The target is a DUF1878 domain-containing protein from Bacillaceae.

Target sequence: MNTLETQEERIDRLELYVHLLRQLVIDQEEYSLWDWAMVNQLNNQQLHSIQQILKNSVLCLMNDELKTIPFEEVSRDLKEVLKTADCPNDDDAVKLLLNKAVKMTPYRRLQYYLD

Starting nanobody, numbered sequentially along the chain: EVQLVESGGGLVQPGGSLTLSCAASGSSSIFDEMAWYRQAPGKKRELVAEILVNGGTEYMDSVKGRFTISRDNAKNSVYLQMNSLRAEDTAVYYCAALNFDDLPPGYQHWGQGTLVTVSS

A model of the two together, with the target as the first chain:
């Protein structure tokens, strides 16, 4: 650990390392939603909330005994999370988020909402 | 460290049946999604069936009606019942698992595979 470094200098160094590591990610499509989350500076709770909304949508799509969640409901729930962040929260933002998510293996079935 | 161990592979005649099992160890929680993949010689690995933690399933077209995937969440295990086996089902079958929040995303946990041979 560099003890001559201030906390602000440490944060700056770590942010540089994060930026450099983002450029080194081999499979950027499989990390697409997480990269979007970093660009929009989402915190852990905000990202977790988005992941839970998307996961629940996948679970309902995949189980014939459950109703598919209507797009308008998924979109509304995502917008409520985005409103707590300092980032875009309109229909275009939701579409962009979903386009990033469907590149990732766990969320690929959400293409249903983009067709 | 998560380990997936497959069993139940073997030699079977066309029209026969086999049950594959896969037990997971080293995980304190159940997986969001478990799947069976297969790889025949000279071909790329392909998804056969998958099952989500809530019991939702999906199958590749060529196995629908013949194969059934199931899971036991208490044992963190997944099974593949294979009926009406055909020569084209011959492959090494792999168990795989993922959690939606894993880093990296996607199927990160794989078994070593179990060989299924369908031959007269």
């Amino acid at each position: 650990m560099n003890t001559l470094e201030t906390q602000e200098e440490r944060i700056d160094r770590l942010e540089l390392y994060v930026h450099l590591l983002r450029q080194l990610v081999i499979d950027q499509e499989e990390y697409s939603l997480w990269d979007w989350a970093m660009v929009n500076q989402l915190n852990n709770q905000q990202l977790h909330s988005i992941q839970q909304i998307l996961k629940n949508s996948v679970l309902c799509l995949m189980n014939d005994e459950l109703k598919t969640i209507p797009f308008e409901e998924v979109s509304r729930d995502l917008k409520e999370v985005l409103k707590t962040a300092d980032c875009p929260n309109d229909d275009d933002a939701v579409k962009l988020l979903l386009n990033k998510a469907v590149k990732m293996t766990p969320y690929r079935r959400l293409q249903y909402y983009l067709d | 460290e998560v380990q997936l161990v497959e069993s139940g592979g073997g030699l079977v005649q066309p029209g026969g049946s086999l049950t594959l099992s896969c037990a997971a160890s080293g995980s304190s929680s159940i997986f969001d999604e478990m799947a069976w993949y297969r790889q025949a010689p000279g071909k790329k690995r392909e998804l056969v069936a998958e099952i989500l933690v809530n019991g939702g399933t999906e199958y590749m077209d060529s196995v629908k009606g013949r194969f059934t995937i199931s899971r036991d969440n208490a044992k963190n295990s997944v099974y593949l019942q294979m009926n009406s086996l055909r020569a084209e089902d011959t492959a090494v079958y792999y168990c795989a698992a993922l959690n939606f929040d894993d880093l990296p995303p996607g199927y990160q946990h794989w078994g070593q595979g179990t060989l299924v041979t369908v031959s007269s």

All structures and binding effects described here are computed, not measured.

## G56N

Q: Binder G56, in CDR2, grazes target M62 and N63. Does G56N improve complementarity at the interface?

A: No, predicted binding worsens sharply, and no reliable pose emerges. The loop may need glycine's small size or backbone freedom. The starting design remains the reference, on which each variant is built until one beats it.

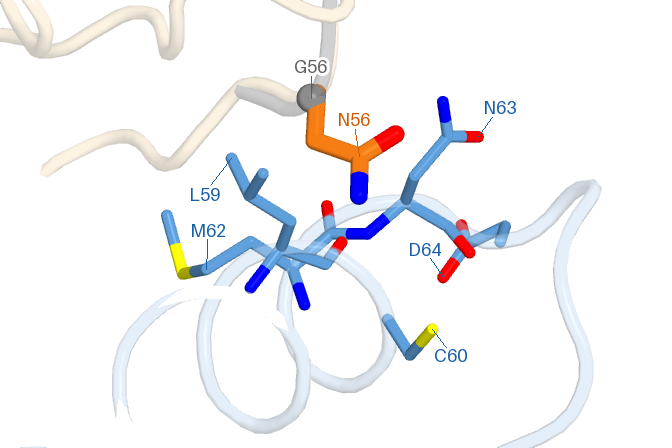
G56N overlaid on the reference pose near target M62 and N63, with the old residue gray, the new one orange and the target blue. The close-ups each come from a single predicted structure, whose polar contacts are dashed; the text counts only contacts that most of the models share.

## N54V

Q: Binder N54 rests against target L59 and N63 and hydrogen-bonds to both. Is the N54V variant a weaker or stronger partner?

A: Much weaker, the prediction suggests. The complex cannot be modelled confidently, perhaps because valine's side chain cannot bond to the backbone of target L59.

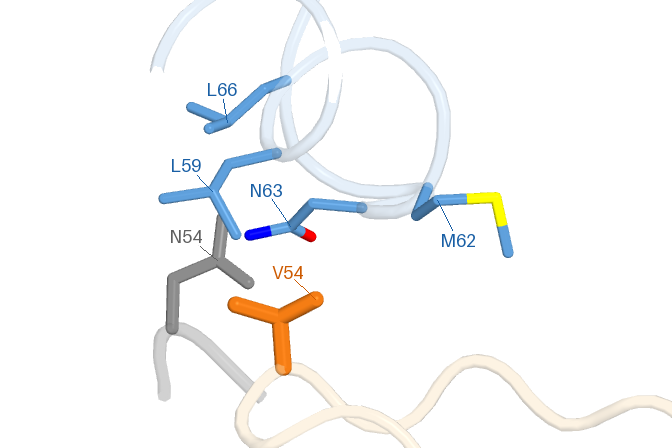
N54V beside target L59, M62 and N63.

## E58D and L103F

Q: Binder E58 contacts target M62 and forms a salt bridge with R109, while binder L103 lies against target W34. What's the binding verdict on E58D with L103F?

A: Favorable: stronger predicted binding, and a new reference. D58 keeps the methionine contact but loses the bridge, and F103 still meets the tryptophan. Aromatic packing may help, though neither substitution is tested alone.

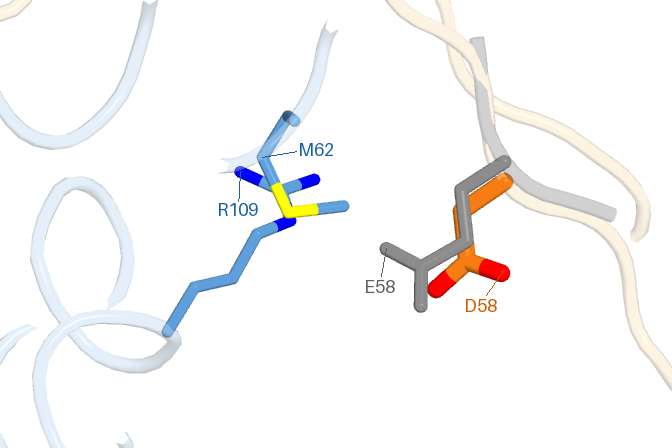
E58D beside target M62 and R109.

## E33A and G106N

Q: Binder E33, in CDR1, pairs with target R109, and binder G106, in CDR3, skims target E30, T105 and P106. Do E33A and G106N improve complementarity?

A: Yes, predicted binding improves, and both join the reference. A33 has no lasting contact, while N106 settles against target E30. Either the salt bridge is dispensable or other gains seem to outweigh it.

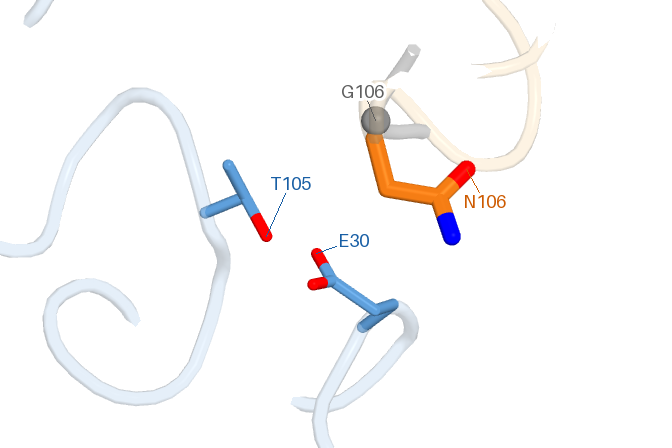
G106N beside target E30 and T105.

## T57W and D102M

Q: Binder T57 and D102 only brush target M62 and W34, respectively. Is the T57W/D102M variant a weaker or stronger partner?

A: Weaker, as modelled. W57 gains a backbone hydrogen bond with target M62, and M102 hardly reaches target Q51. Losses elsewhere may matter more, including the salt bridge from binder E50 to target R109.

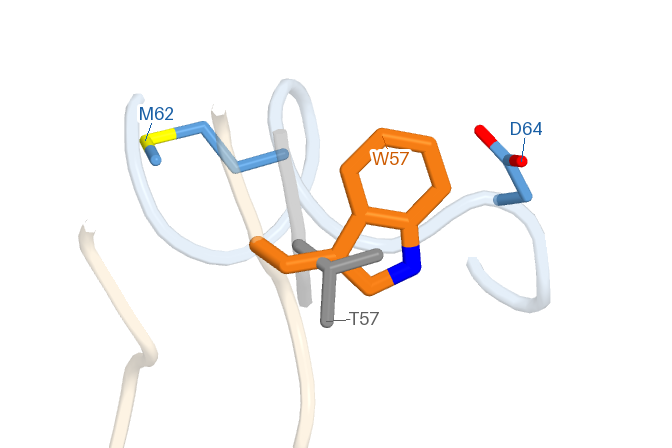
T57W beside target M62 and D64.

## L98Y and F100W

Q: In CDR3, binder L98 grazes target T105 and P106, while binder F100 nestles among target K55, V58, P106 and Y107. What's the verdict on L98Y with F100W?

A: Unfavorable: weaker predicted binding. Y98 leans on target P106, and W100 keeps the old partners while adding target L59 and a backbone bond to Q51. These extra contacts do not explain the decline.

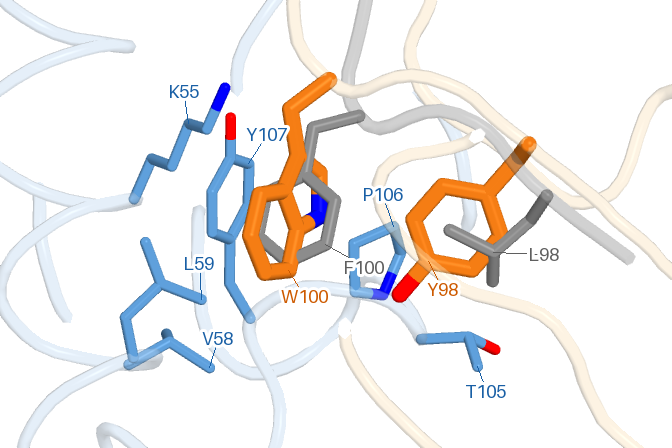
L98Y and F100W among target K55, V58, L59 and P106.

## F100L and F103L

Q: Binder F100 occupies that same patch, and binder F103 now lies against target Y31 and W34. Do F100L and F103L improve the fit?

A: No, computed binding worsens. L100 retains only target K55, and L103 makes just glancing contacts. Leucine probably cannot cover the surface a phenyl ring does, although the two effects are not separated.

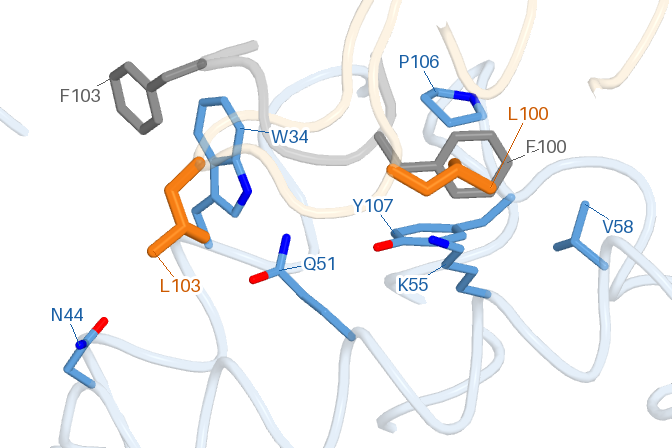
F100L and F103L among target W34, K55, V58 and P106.

## P104K

Q: Binder P104 sits against target E30 and Y31. Is the P104K variant a weaker or stronger partner?

A: Stronger, by prediction, and it becomes the reference. K104 itself scarcely reaches target M104 and P106. However, binder F103 gains a backbone hydrogen bond to target W34, and binder L52 and L98 close onto target V58 and P106. Removing proline may let the loop settle better.

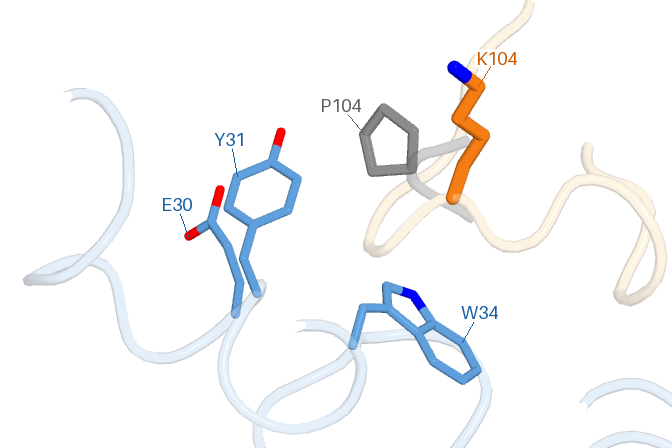
P104K near target E30, Y31 and W34.

## D58Y and L98V

Q: Binder D58 now touches target M62 and forms salt bridges with R108 and R109, while binder L98 meets target P106. What's the verdict on D58Y with L98V?

A: Unfavorable: far weaker predicted binding. Y58 contacts target R109 but loses both bridges, and V98 only skims target P106. Lost charge and shorter reach could both contribute.

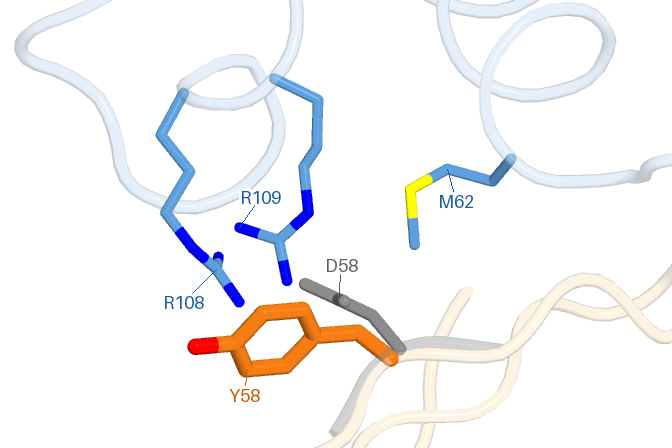
D58Y beside target M62, R108 and R109.

## G56L and K104W

Q: Binder G56 lightly touches target M62 and N63, as binder K104 does target M104 and P106. Do G56L and K104W improve complementarity?

A: No, predicted binding falls steeply, with no dependable pose. Losing glycine is a plausible cause given G56N, but tryptophan may contribute.

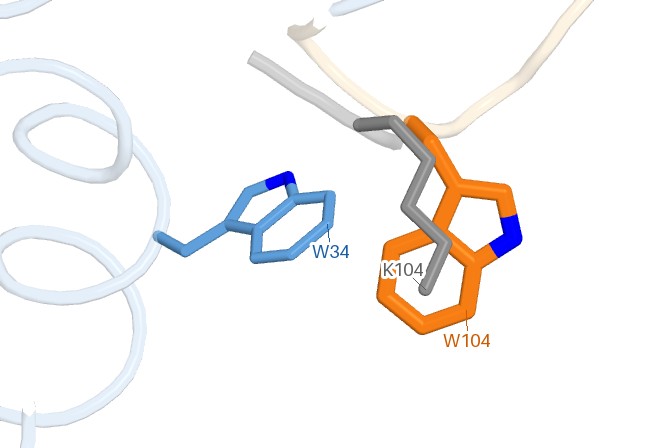
K104W near target W34.

## D58N

Q: Binder D58 pairs with target R108 and R109 and contacts M62. Is the D58N variant a weaker or stronger partner?

A: Weaker, the prediction indicates. N58 keeps the methionine contact but neither salt bridge. Because asparagine is nearly the same size as aspartate, this points to the negative charge.

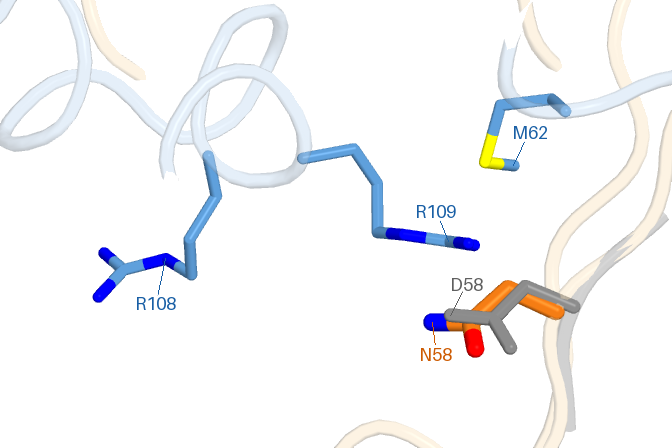
D58N beside target M62, R108 and R109.

## F103L and N106G

Q: Binder F103 now contacts target W34, L47, H48 and Q51, and binder N106 hydrogen-bonds to target T105. What's the verdict on restoring the starting residues with F103L and N106G?

A: Unfavorable: weaker computed binding. L103 keeps its backbone bond to target W34 but loses the packing, while G106 bonds to target E30 instead. Binder P105 also loses its hold on target M104 and T105, suggesting a looser loop.

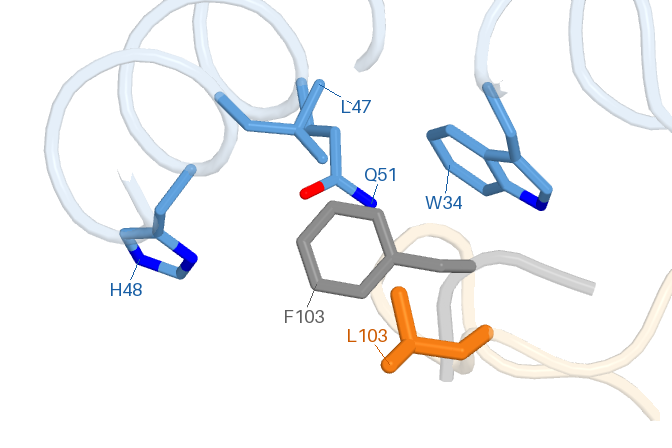
F103L among target W34, L47, H48 and Q51.

## G56F and D101I

Q: Binder G56 brushes target M62 and N63, and binder D101 skims target Q51 and Q52. Do G56F and D101I improve the fit?

A: No, predicted binding is much worse, and the pose is uncertain. This fits a need for glycine at 56, leaving the effect of D101I unknown.

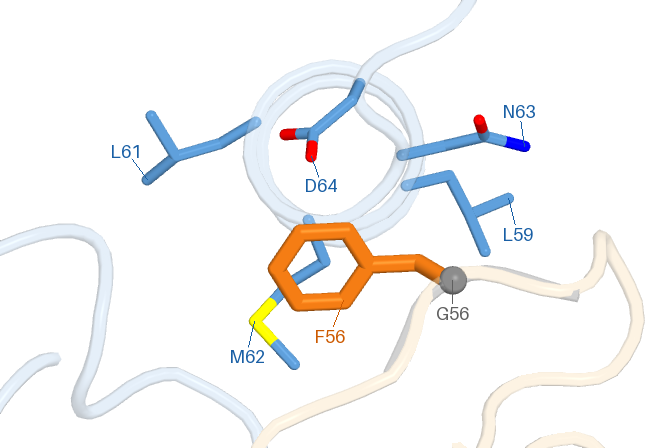
G56F overlaid on the reference pose near target M62 and N63.

## P105I

Q: Binder P105 tucks against target E30, Y31 and M104 and shares a backbone hydrogen bond with target T105. Is the P105I variant a weaker or stronger partner?

A: Far weaker, as modelled. I105 keeps all those contacts, so they do not explain the result. Proline's ring may hold the loop in a useful shape.

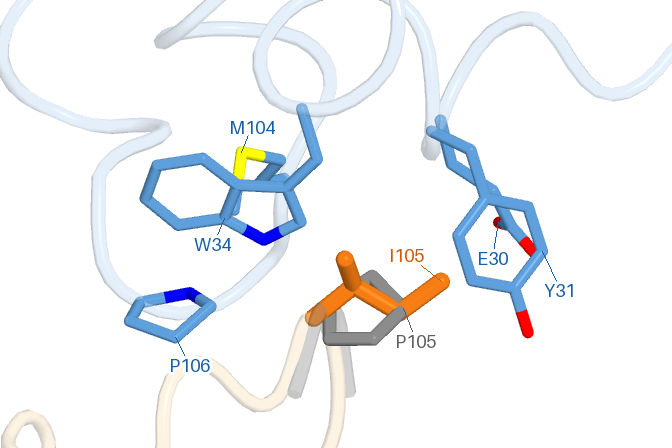
P105I among target E30, Y31 and M104.

## G56F and P105L

Q: Binder G56 grazes target M62 and N63, while binder P105 engages target E30, Y31, M104 and T105. What's the verdict on G56F with P105L?

A: Unfavorable: much weaker predicted binding, without a trustworthy pose. Both positions are sensitive on their own, so either could be responsible.

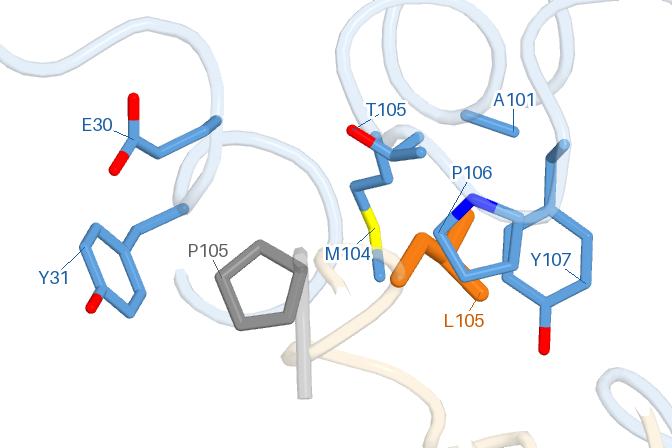
P105L overlaid on the reference pose near target E30, Y31 and M104.

## P105G

Q: Binder P105 rests on target E30, Y31 and M104. Does P105G improve complementarity?

A: No, computed binding worsens greatly. G105 makes only faint contacts, and binder F103 and N106 lose their hydrogen bonds to target W34 and T105. With larger and smaller replacements both faring badly, proline's particular geometry probably matters.

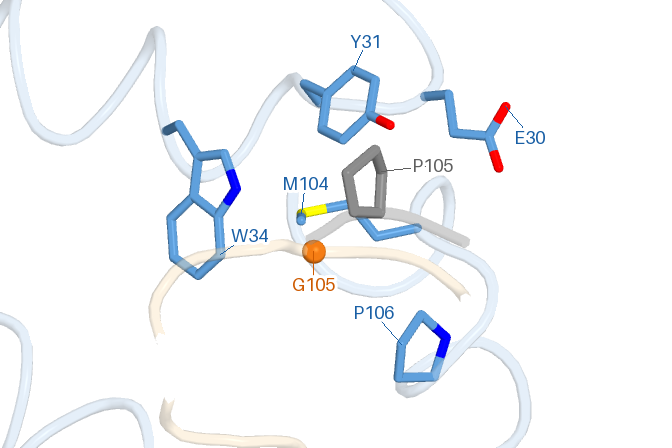
P105G among target Y31, W34 and M104.

## D101F and K104G

Q: Binder D101 brushes target Q51 and Q52, and binder K104 grazes target M104 and P106. Is the D101F/K104G variant a weaker or stronger partner?

A: Weaker, by prediction. F101 spreads across target H48, Q51, Q52 and K55, while G104 stays peripheral. Binder F103 loses target Q51, so the new ring may compete with it, or glycine may loosen the loop.

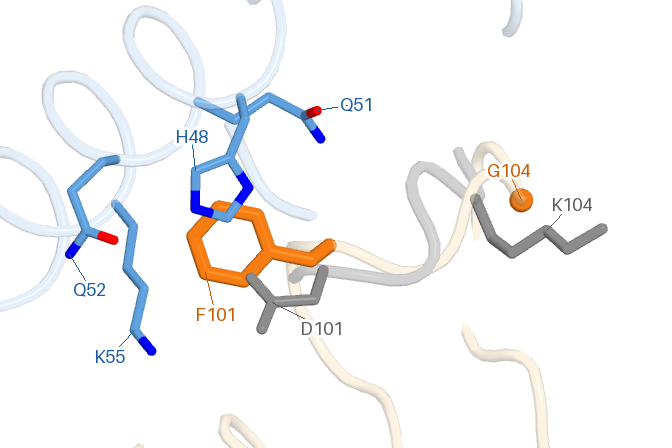
D101F and K104G with target H48, Q51, Q52 and K55.

## L98D and D101G

Q: Binder L98 leans on target P106, and binder D101 skims target Q51 and Q52. What's the verdict on L98D with D101G?

A: Unfavorable: far weaker predicted binding. G101 gains a backbone bond to target Q51, but D98 hardly reaches target P106. Placing a charge by that nonpolar ring is probably costly, and added flexibility may be too.

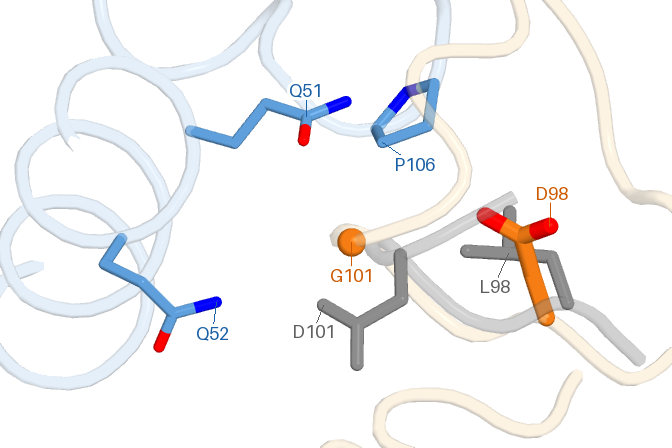
L98D and D101G with target Q51, Q52 and P106.

## What this target wants

The best design carries E33A, E58D, L103F, P104K and G106N. Its predicted binding is far better than the starting nanobody's, with moderate confidence in the modelled interface.

Final sequence: EVQLVESGGGLVQPGGSLTLSCAASGSSSIFDAMAWYRQAPGKKRELVAEILVNGGTDYMDSVKGRFTISRDNAKNSVYLQMNSLRAEDTAVYYCAALNFDDFKPNYQHWGQGTLVTVSS

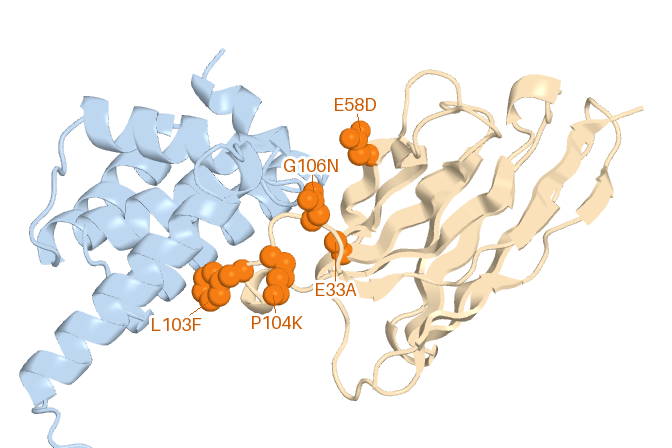
The final complex, with the target pale blue, the binder pale orange and the substituted side chains as orange spheres.

In CDR2, the predictions favor acidic side chains at 50 and 58 facing target R108 and R109, a hydrogen-bonding asparagine at 54, and glycine at 56. Binder L52 covers target V58, L59 and M62, and binder D32 in CDR1 pairs with target K55, although positions 32, 50 and 52 are never varied.

In CDR3, they favor leucine at 98 and phenylalanine at 100 around target P106, phenylalanine at 103 by target W34, and proline at 105 followed by asparagine along target M104 and T105. Lysine is preferred to proline at binder position 104. The evidence for binder positions 98, 100, 103 and 106 comes only from paired substitutions.

The predictions argue against replacing binder G56 or P105, removing the amide at 54 or the charge at 58, and adding bulky side chains simply to gain contacts.